# Mutational series of a minibinder against an EF-hand domain-containing protein

The target is a eukaryotic EF-hand domain-containing protein.

Target sequence: MWKYSPEASNYRKPGLSTAQRKKSGLKPELTEEQKQEIREAFDLFDADGSGSIDVKELKVAMRALGFEPKKEEVKKMIADIDKEGSGTIEFEDFLAMMTQKMSEKDSKEEILKAFRLFDDDGTGKISFKNLKRVAKELGENLTDEELQEMIDEADRDGDGEVNEQEFLRIMKKTSLY

Starting binder sequence: SLLMVALPARLFLKTLKRELENMPPGPPLSDEERLRRIRQISEALVVVKKEIPYLREERRRNQ

Modelled complex:
């Protein structure tokens, strides 16, 4: 007896990318101070106290919180929130977006801190030697082949080592960060 | 391959945990915040620990 094929339907590989989005424990919740900061930034552009701001103010409101979003990033954010084309953003939607952005900023800072611990000789890149040292110190039984493959997966510019951007890319693929 | 992402993720998480465990109490992080971060990382490591054996078996079957 065979039901529909699980591989052909909504199959996701078990593990990091599918099941972990909702269960990631690495993204901190916002403090009340952070929520107040978001409220204050929103209020700068909610001149009539309506609880809404013009979508054209989104980039500037984000800058008030210390972000520098790219033009395409802002366009995507507006499209995700203002699906009906109302031209406005309510506070709850702004809060949800900024909660996500602050969590991503905190995660990036943690990833870069760990990058520097891997790069203990200060070259600006993670070498095979760096990766092997970390694995040994942590008691991980990784073969030289596995270590080299990890570098090869991350190494987009082909120099045989992993820079900060490549390391960030790999960590984002985990869906834990 | 997901295995080649999960292995560095485990190394990264263990490195962060060790750093937090070795951090002295007090600024820049309170003890409460430090312990909360350690717990969060430990939970993520449980996930990765469960997935890596599966990913290695999947790779073995596909090669």
């Amino acid at each position: 007896m065979w039901k529909y094929s699980p591989e052909a339907s909504n199959y996701r590989k078990p593990g990091l990318s599918t099941a972990q989005r909702k269960k990631s424990g690495l993204k901190p919740e916002l403090t009340e101070e952070q929520k107040q900061e978001i409220r204050e930034a929103f209020d700068l552009f909610d001149a009539d106290g309506s609880g809404s701001i013009d979508v054209k103010e989104l980039k500037v409101a984000m800058r008030a919180l210390g972000f520098e979003p790219k033009k395409e990033e802002v366009k995507k954010m507006i499209a995700d929130i203002d699906k009906e084309g109302s031209g406005t953003i309510e506070f709850e939607d702004f809060l949800a977006m900024m909660t996500q952005k602050m969590s991503e900023k905190d995660s990036k800072e943690e990833i870069l801190k760990a990058f520097r611990l891997f790069d203990d000789d200060g070259t600006g890149k993670i070498s095979f030697k760096n990766l092997k040292r970390v694995a040994k110190e942590l008691g991980e039984n990784l073969t030289d082949e596995e270590l080299q493959e990890m570098i090869d997966e991350a190494d987009r510019d082909g120099d045989g080592e992993v820079n900060e951007q490549e390391f960030l890319r790999i960590m984002k693929k985990t869906s834990l960060y | 391959s997901l295995l080649m992402v999960a292995l560095p993720a485990r190394l990264f998480l263990k490195t962060l945990k060790r750093e937090l465990e070795n951090m002295p109490p007090g600024p820049p992080l309170s003890d409460e915040e430090r312990l909360r971060r350690i717990r969060q990382i430990s939970e993520a490591l449980v996930v990765v620990k469960k997935e890596i054996p599966y990913l290695r078996e999947e790779r073995r079957r596909n090669q």

Every structure and outcome below is predicted, and none is measured.

## Step 1. K14D/V47S/R59N

Binder Lys14 lies against target Leu138 and forms a salt bridge with Glu140. Binder Arg59 pairs with target Glu149, while Val47 makes no stable contact. With K14D/V47S/R59N, the predicted hold on the target loosens sharply, and no reliable pose remains. Aspartate may repel target Glu140, but the mutations are not tested separately. The starting design remains the parent sequence.

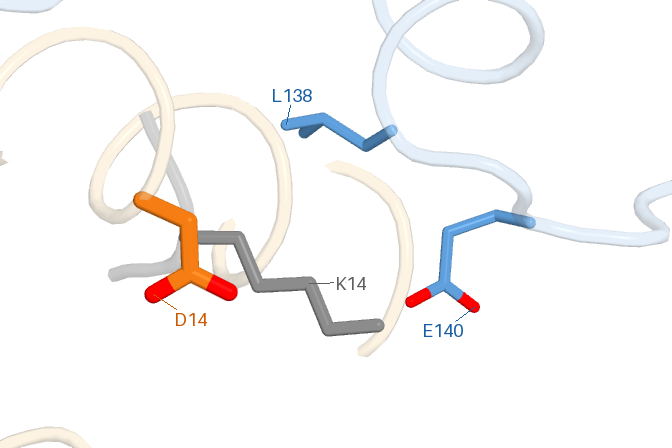
K14D on the parent's pose near target Leu138 and Glu140, with the old side chain gray, the new one orange and target residues blue. The close-ups each come from a single predicted structure, whose polar contacts are dashed; the description keeps to bonds found in a majority of the models.

## Step 2. F12V/E51T/Y54I

Binder Phe12 sits among target Ile111, Ala114, Met171 and Tyr177, whereas binder Glu51 and Tyr54 only graze the target's N-terminal region. Modelling of F12V/E51T/Y54I indicates severely impaired binding, with no dependable placement. Valine is probably too small for the hydrophobic site that the ring fills, although the other mutations may contribute.

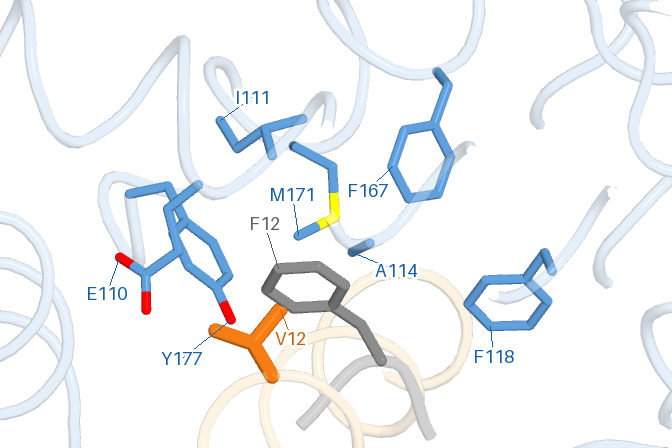
F12V among target Ile111, Ala114, Met171 and Tyr177.

## Step 3. L55K

Leu55, on binder helix 2, has no persistent target contact. Carrying L55K, the binder is expected to bind far less readily, and its pose becomes uncertain. The interface contacts do not explain this result.

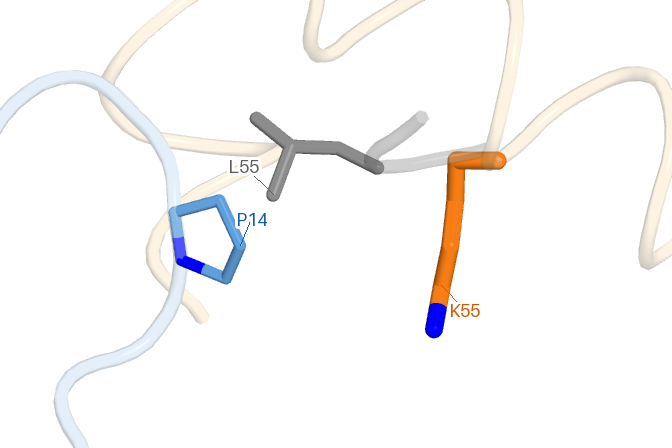
L55K on the parent's pose, with target Pro14.

## Step 4. L11S/L16M/R37I

Binder Leu11 nestles among target Phe118, Ala135, Leu138, Glu140 and Leu142, and binder Leu16 meets target Glu110 and Ala114. Binder Arg37 pairs with target Glu110 and hydrogen-bonds to the Leu26 backbone. The L11S/L16M/R37I variant is predicted to bind much less strongly and has no settled pose. A small polar residue in a hydrophobic site and the loss of arginine's polar links are both plausible causes.

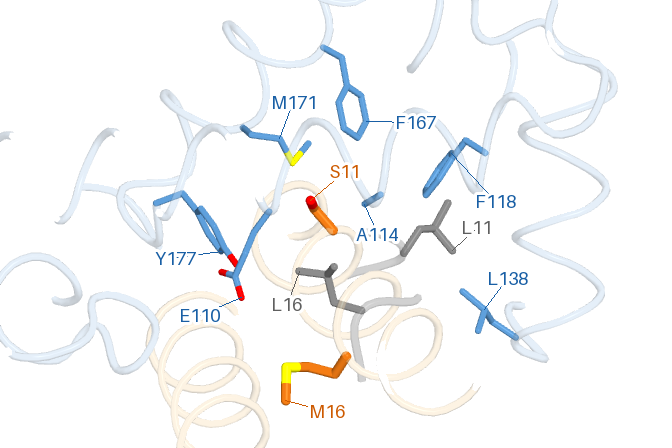
L11S/L16M on the parent's pose, near target Glu110, Ala114, Phe118 and Leu138.

## Step 5. L7I

Binder Leu7 rests on target Leu142 and Met150. L7I gives a large predicted affinity loss, and no new contacts can be assigned. Isoleucine is similarly hydrophobic but branches next to the backbone, which may suit this helical position poorly.

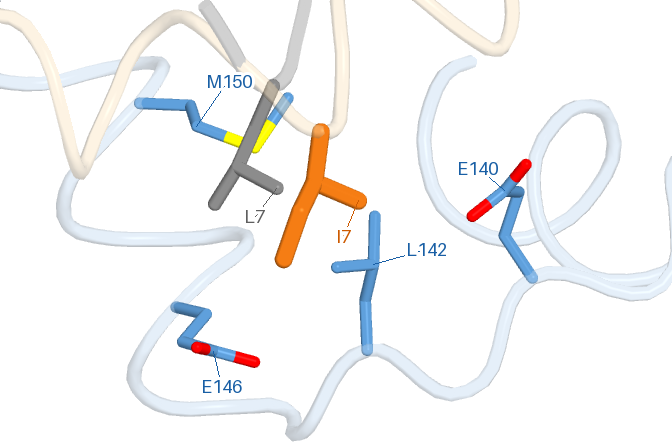
L7I on the parent's pose, beside target Leu142 and Met150.

## Step 6. Q40W

Gln40, on binder helix 2, hydrogen-bonds to the backbone of target Gly25. With Q40W, the modelled hold on the target tightens. Trp40 lies against target Leu26, Lys27, Pro28 and Tyr177, and binder Arg36 also reaches Pro28. The broad ring's coverage of this loop may outweigh the lost hydrogen bonds from binder positions 37 and 40 and the lost contact between binder Pro8 and target Ile170. Q40W enters the parent sequence.

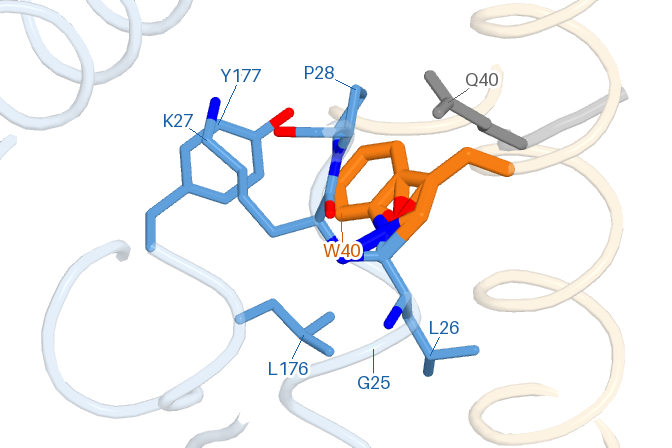
Q40W beside target Gly25, Leu26, Lys27, Pro28 and Tyr177.

## Step 7. S1K/F12S/V48E

Binder Ser1 brushes target Glu153, binder Phe12 occupies its hydrophobic site, and binder Val48 touches target Leu176. The model returns greatly impaired binding for S1K/F12S/V48E, without a credible pose. As in step 2, removal of the ring is a likely cause, though placing a charge beside target Leu176 could also matter.

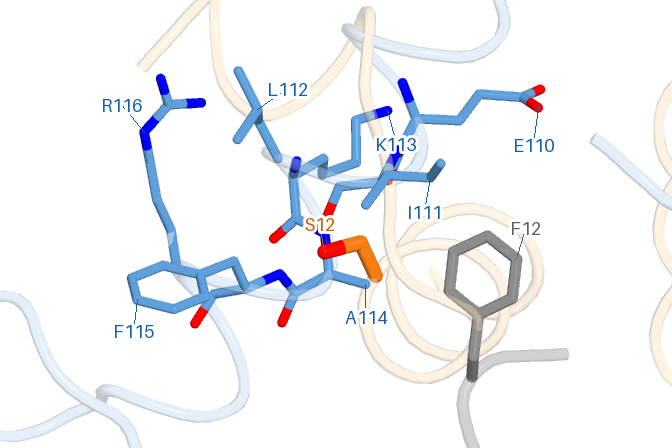
F12S on the parent's pose, near target Glu110, Ile111 and Ala114.

## Step 8. M4K

Binder Met4 lies across target Glu149, Met150 and Glu153. With M4K in place, the binder is predicted to engage the target far less readily and cannot be placed reliably. The nearby glutamates might seem to favor lysine, but it may replace methionine's packing poorly in this parent sequence.

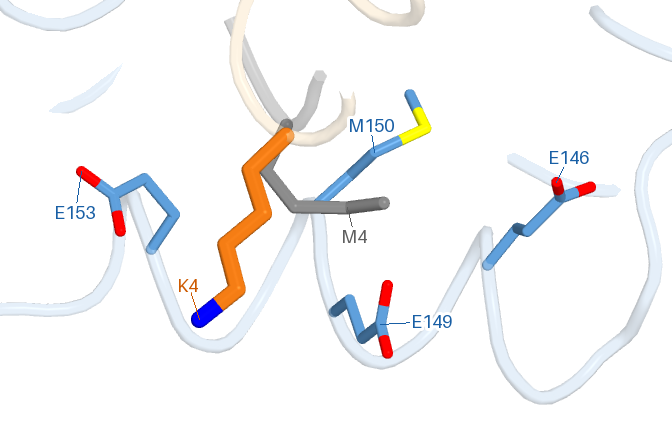
M4K near target Glu146, Glu149, Met150 and Glu153.

## Step 9. L16M/W40N/V47P

Binder Leu16 touches target Glu110 and Ala114, binder Trp40 covers the target loop around Leu26, and binder Val47 has no lasting partner. The L16M/W40N/V47P variant is expected to bind far less strongly, and its pose is unresolved. Asparagine cannot reproduce the ring's packing and proline may disrupt helix 2, but neither effect is isolated.

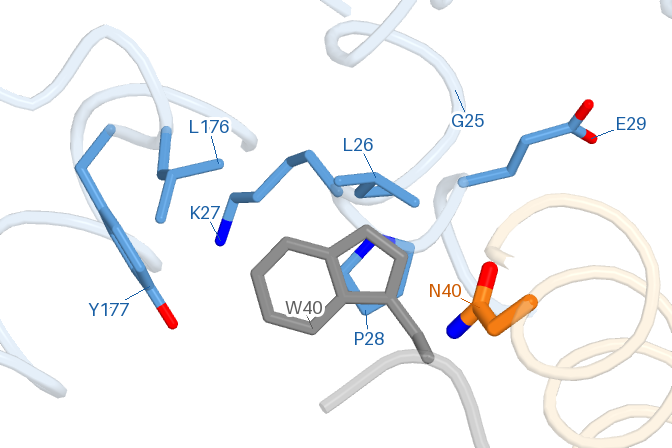
W40N on the parent's pose, beside target Leu26, Lys27, Pro28 and Tyr177.

## Step 10. L11M/E43P/R56A

Binder Leu11 fills the site between target Phe118 and Leu142, binder Glu43 makes no regular contact, and binder Arg56 pairs with target Glu146. L11M/E43P/R56A leads to a steep loss of predicted affinity, with no trustworthy pose. A proline within helix 2, the missing salt bridge and altered packing at position 11 could each contribute.

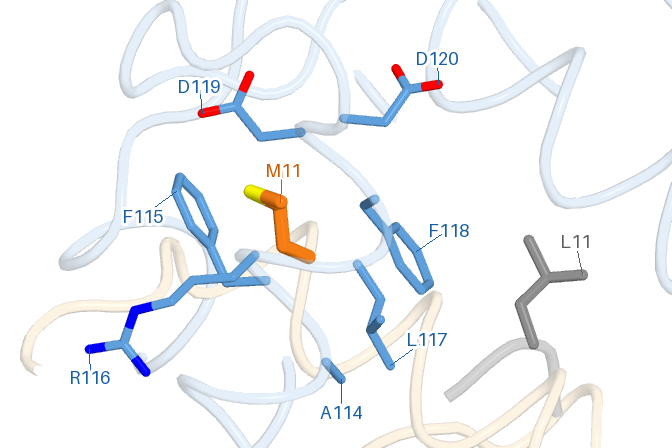
L11M on the parent's pose, near target Ala114, Leu117 and Phe118.

## Step 11. P8W

Pro8, on binder helix 1, touches target Met150 and Met171. With P8W, the binder's computed grip tightens, and the mutation joins Q40W in the parent sequence.

Trp8 reaches into a target pocket lined by Phe118, Ile126, Leu131, Met150, Ala154, Val162, Phe167, Ile170 and Met171, and hydrogen-bonds to the Met150 backbone. The pose shifts: binder Phe12 and Leu13 gain target Leu176, while binder Leu11 loses target Leu138 and Leu142. The gain probably comes from filling a hydrophobic cavity that proline leaves largely empty. Removing proline may also steady the helix.

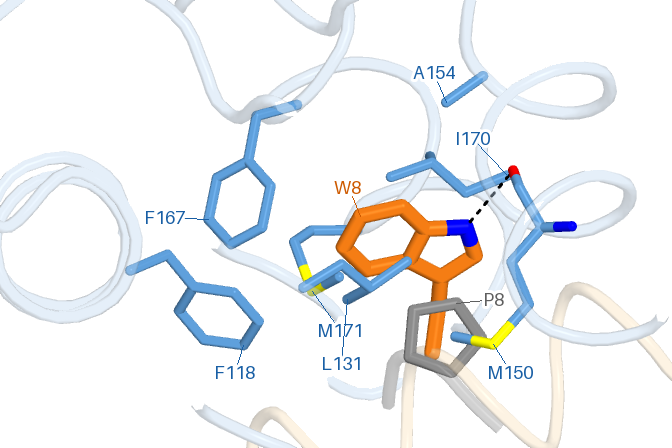
P8W among target Phe118, Leu131, Met150, Phe167 and Met171.

## Step 12. K50A

Lys50, on binder helix 2, has no stable target partner. Modelling of K50A shows essentially unaltered binding. Ala50 also stays clear of the target, consistent with a dispensable side chain, although binder Leu16 gains target Glu110 and binder Tyr54 gains target Pro14. The mutation is not retained.

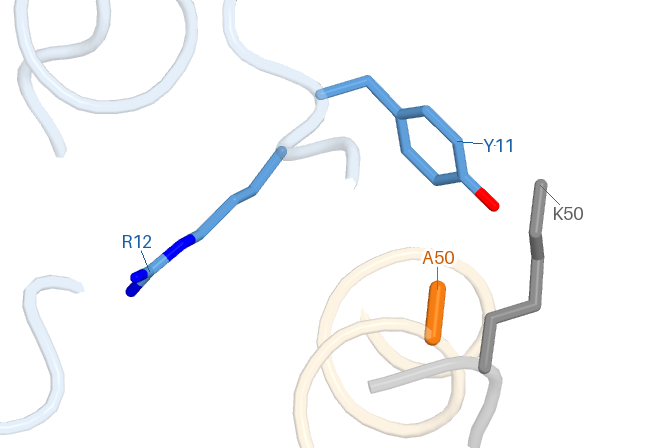
K50A with target Tyr11 and Arg12.

## Step 13. L2A/W40Q/S42D

Binder Leu2 touches target Pro14, binder Trp40 now lies on target Gln20, Gly25 and Leu26, and binder Ser42 makes no sustained contact. Bearing L2A/W40Q/S42D, the binder is predicted to bind more readily, and it becomes the parent sequence.

Ala2 and Asp42 have no stable partners, and the restored Gln40 only skims target Gly25 and Leu26. Binder Phe12, Leu13 and Leu16 gain target Phe167, Leu26 and Glu110, respectively, while binder Ile41 loses Leu26. Helix 1 may therefore seat better, though no single mutation can be credited. The tryptophan favored in step 6 appears unnecessary in this setting.

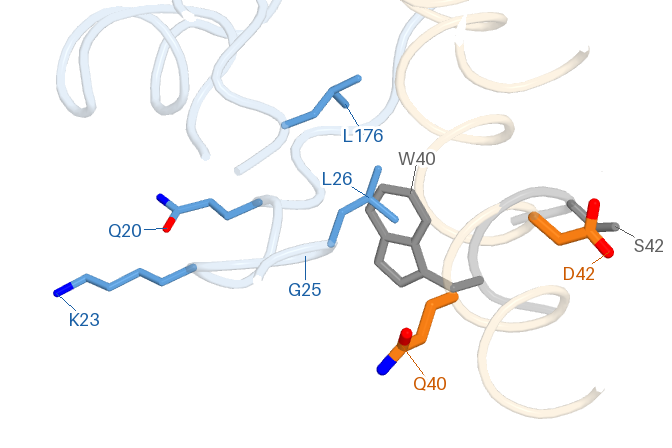
W40Q/S42D near target Gln20, Gly25 and Leu26.

## Step 14. F12R/L13N/R56K

Binder Phe12 is enclosed by target Ile111, Ala114, Phe167, Met171, Leu176 and Tyr177. Binder Leu13 touches target Leu26 and Leu176, and binder Arg56 pairs with target Glu146. The F12R/L13N/R56K variant is computed to bind much less strongly.

In a shifted pose, Arg12 keeps only target Met171 and adds a hydrogen bond to Thr174, while binder Asn13 and Lys56 scarcely reach the target. The new bond probably cannot compensate for the lost hydrophobic packing and salt bridge.

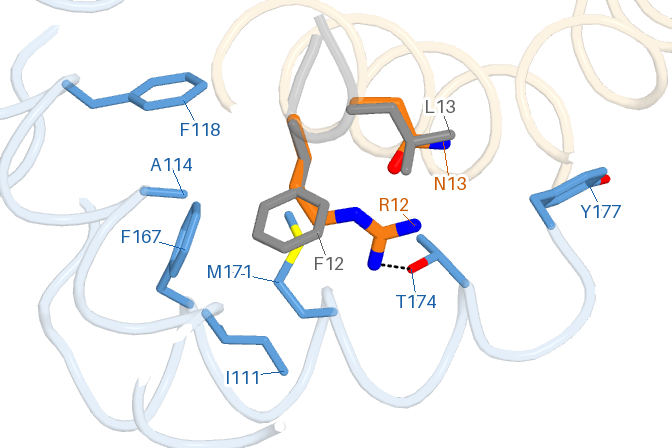
F12R/L13N near target Ile111, Phe167, Met171, Thr174 and Tyr177.

## Step 15. L7A

Binder Leu7 still rests on target Leu142 and Met150. L7A leaves predicted affinity about level and is not carried forward. Ala7 retains only Met150, so bulk seems unnecessary here. The contrast with step 5 may reflect isoleucine's branching, or greater tolerance once Trp8 anchors the helix.

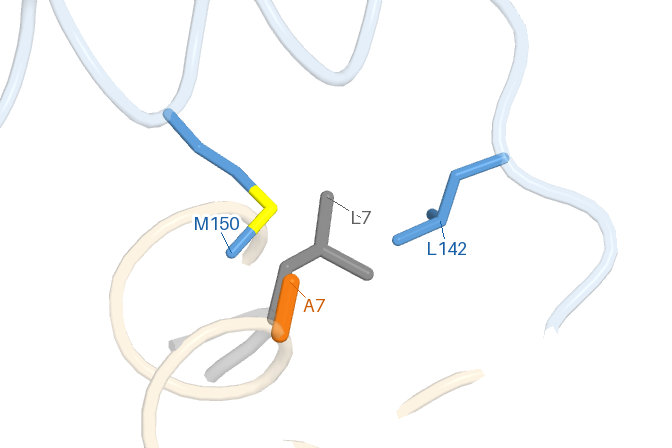
L7A beside target Leu142 and Met150.

## Step 16. R37V

Binder Arg37 lies against target Leu26, hydrogen-bonds to its backbone and forms a salt bridge with Glu110. With R37V, the predicted hold loosens. The pose shifts and Val37 touches target Tyr4 instead, while binder Trp8, Leu13 and Leu16 lose target Val162, Leu26 and Glu110, respectively. Arginine apparently ties the target's loop and helix together in a way that short, uncharged valine cannot.

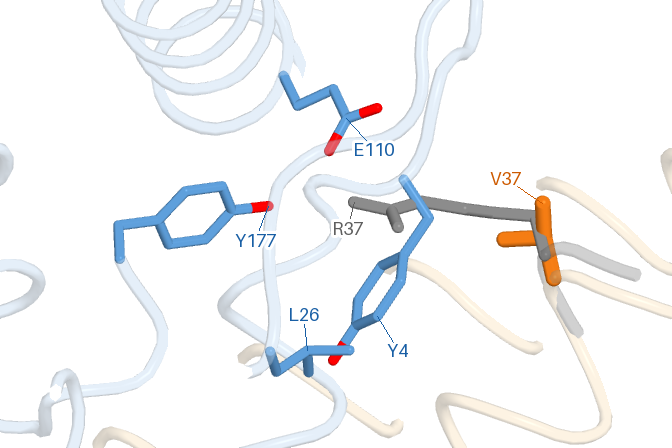
R37V with target Tyr4, Leu26 and Glu110.

## Step 17. K14F

Binder Lys14 runs along target Leu138 and pairs with Glu140. The model reports roughly unchanged binding for K14F, which is not adopted. Phe14 touches both residues without the salt bridge, while binder Leu11 loses target Ala135 and binder Tyr54 loses target Pro14. Packing seems able to substitute for charge here, so the loss of this salt bridge alone is unlikely to explain step 1.

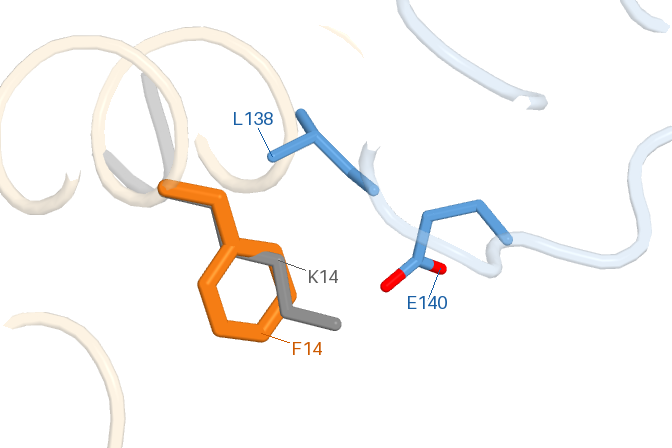
K14F beside target Leu138 and Glu140.

## Step 18. M4R

Binder Met4 spans target Glu149, Met150 and Glu153. Carrying M4R, the binder is expected to bind about as before, and the parent sequence keeps methionine. Arg4 trades the Met150 contact for a salt bridge with Glu153, changes that may offset each other. Lysine fares much worse in step 8, but both the side chain and the parent sequence differ, so either could account for the contrast.

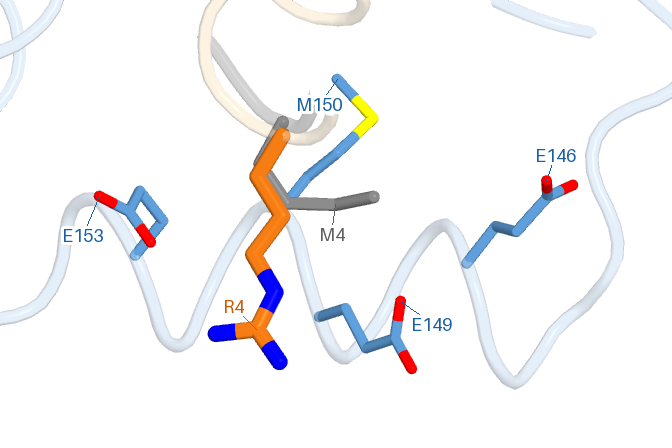
M4R near target Glu149, Met150 and Glu153.

## Step 19. W8F

Binder Trp8 fills the deep pocket and hydrogen-bonds to the backbone of target Met150. The W8F variant is predicted to bind about as strongly. Phe8 keeps target Met150, Ala154, Phe167, Ile170 and Met171, and binder Leu11 picks up target Leu131. An aromatic ring in the pocket thus appears to matter more than the hydrogen bond. The parent sequence keeps Trp8.

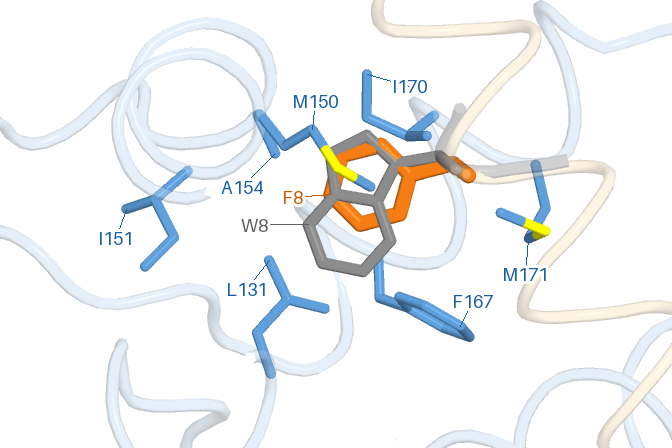
W8F among target Leu131, Met150, Ala154, Phe167 and Met171.

## Final design and predicted preferences of the target

The best design is that of step 13. It differs from the start by L2A/P8W/S42D and has far better predicted binding, with a confidently modelled interface.

Final binder sequence: SALMVALWARLFLKTLKRELENMPPGPPLSDEERLRRIRQIDEALVVVKKEIPYLREERRRNQ

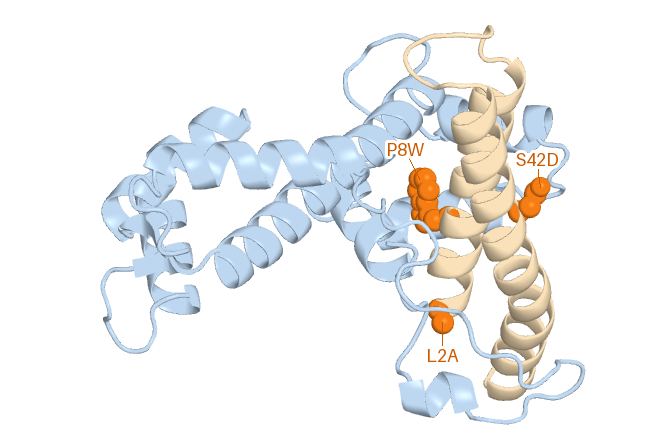
The final complex, with the target pale blue, the binder pale orange and the side chains that differ from the start as orange spheres.

The predictions favor a binder whose first helix presents a hydrophobic face to the target. Position 8 is best filled by an aromatic residue, tryptophan or phenylalanine, in the pocket around target Met150, Phe167 and Met171. Binder Leu11, Phe12 and Leu13 extend this face. Every variant that replaces them fares much worse, although always alongside other mutations.

Around this core, the models favor Arg37 on helix 2, linking target Leu26 and Glu110. Binder Arg10, Arg18, Arg56 and Arg59 pair with target Glu140, Glu137, Glu146 and Glu149, respectively, but their individual value is untested. With Trp8 present, the edge of the interface accepts arginine at binder position 4, alanine at 7 or phenylalanine at 14, without clear gain.

The predictions disfavor proline at binder position 8 and valine at 37 and, on the evidence of combined mutations, small or polar residues at 11 and 12 and prolines within helix 2. M4K, L7I and L55K, each tested before the pocket is filled, are also strongly disfavored, and the last suggests that a residue can matter without any stable target contact.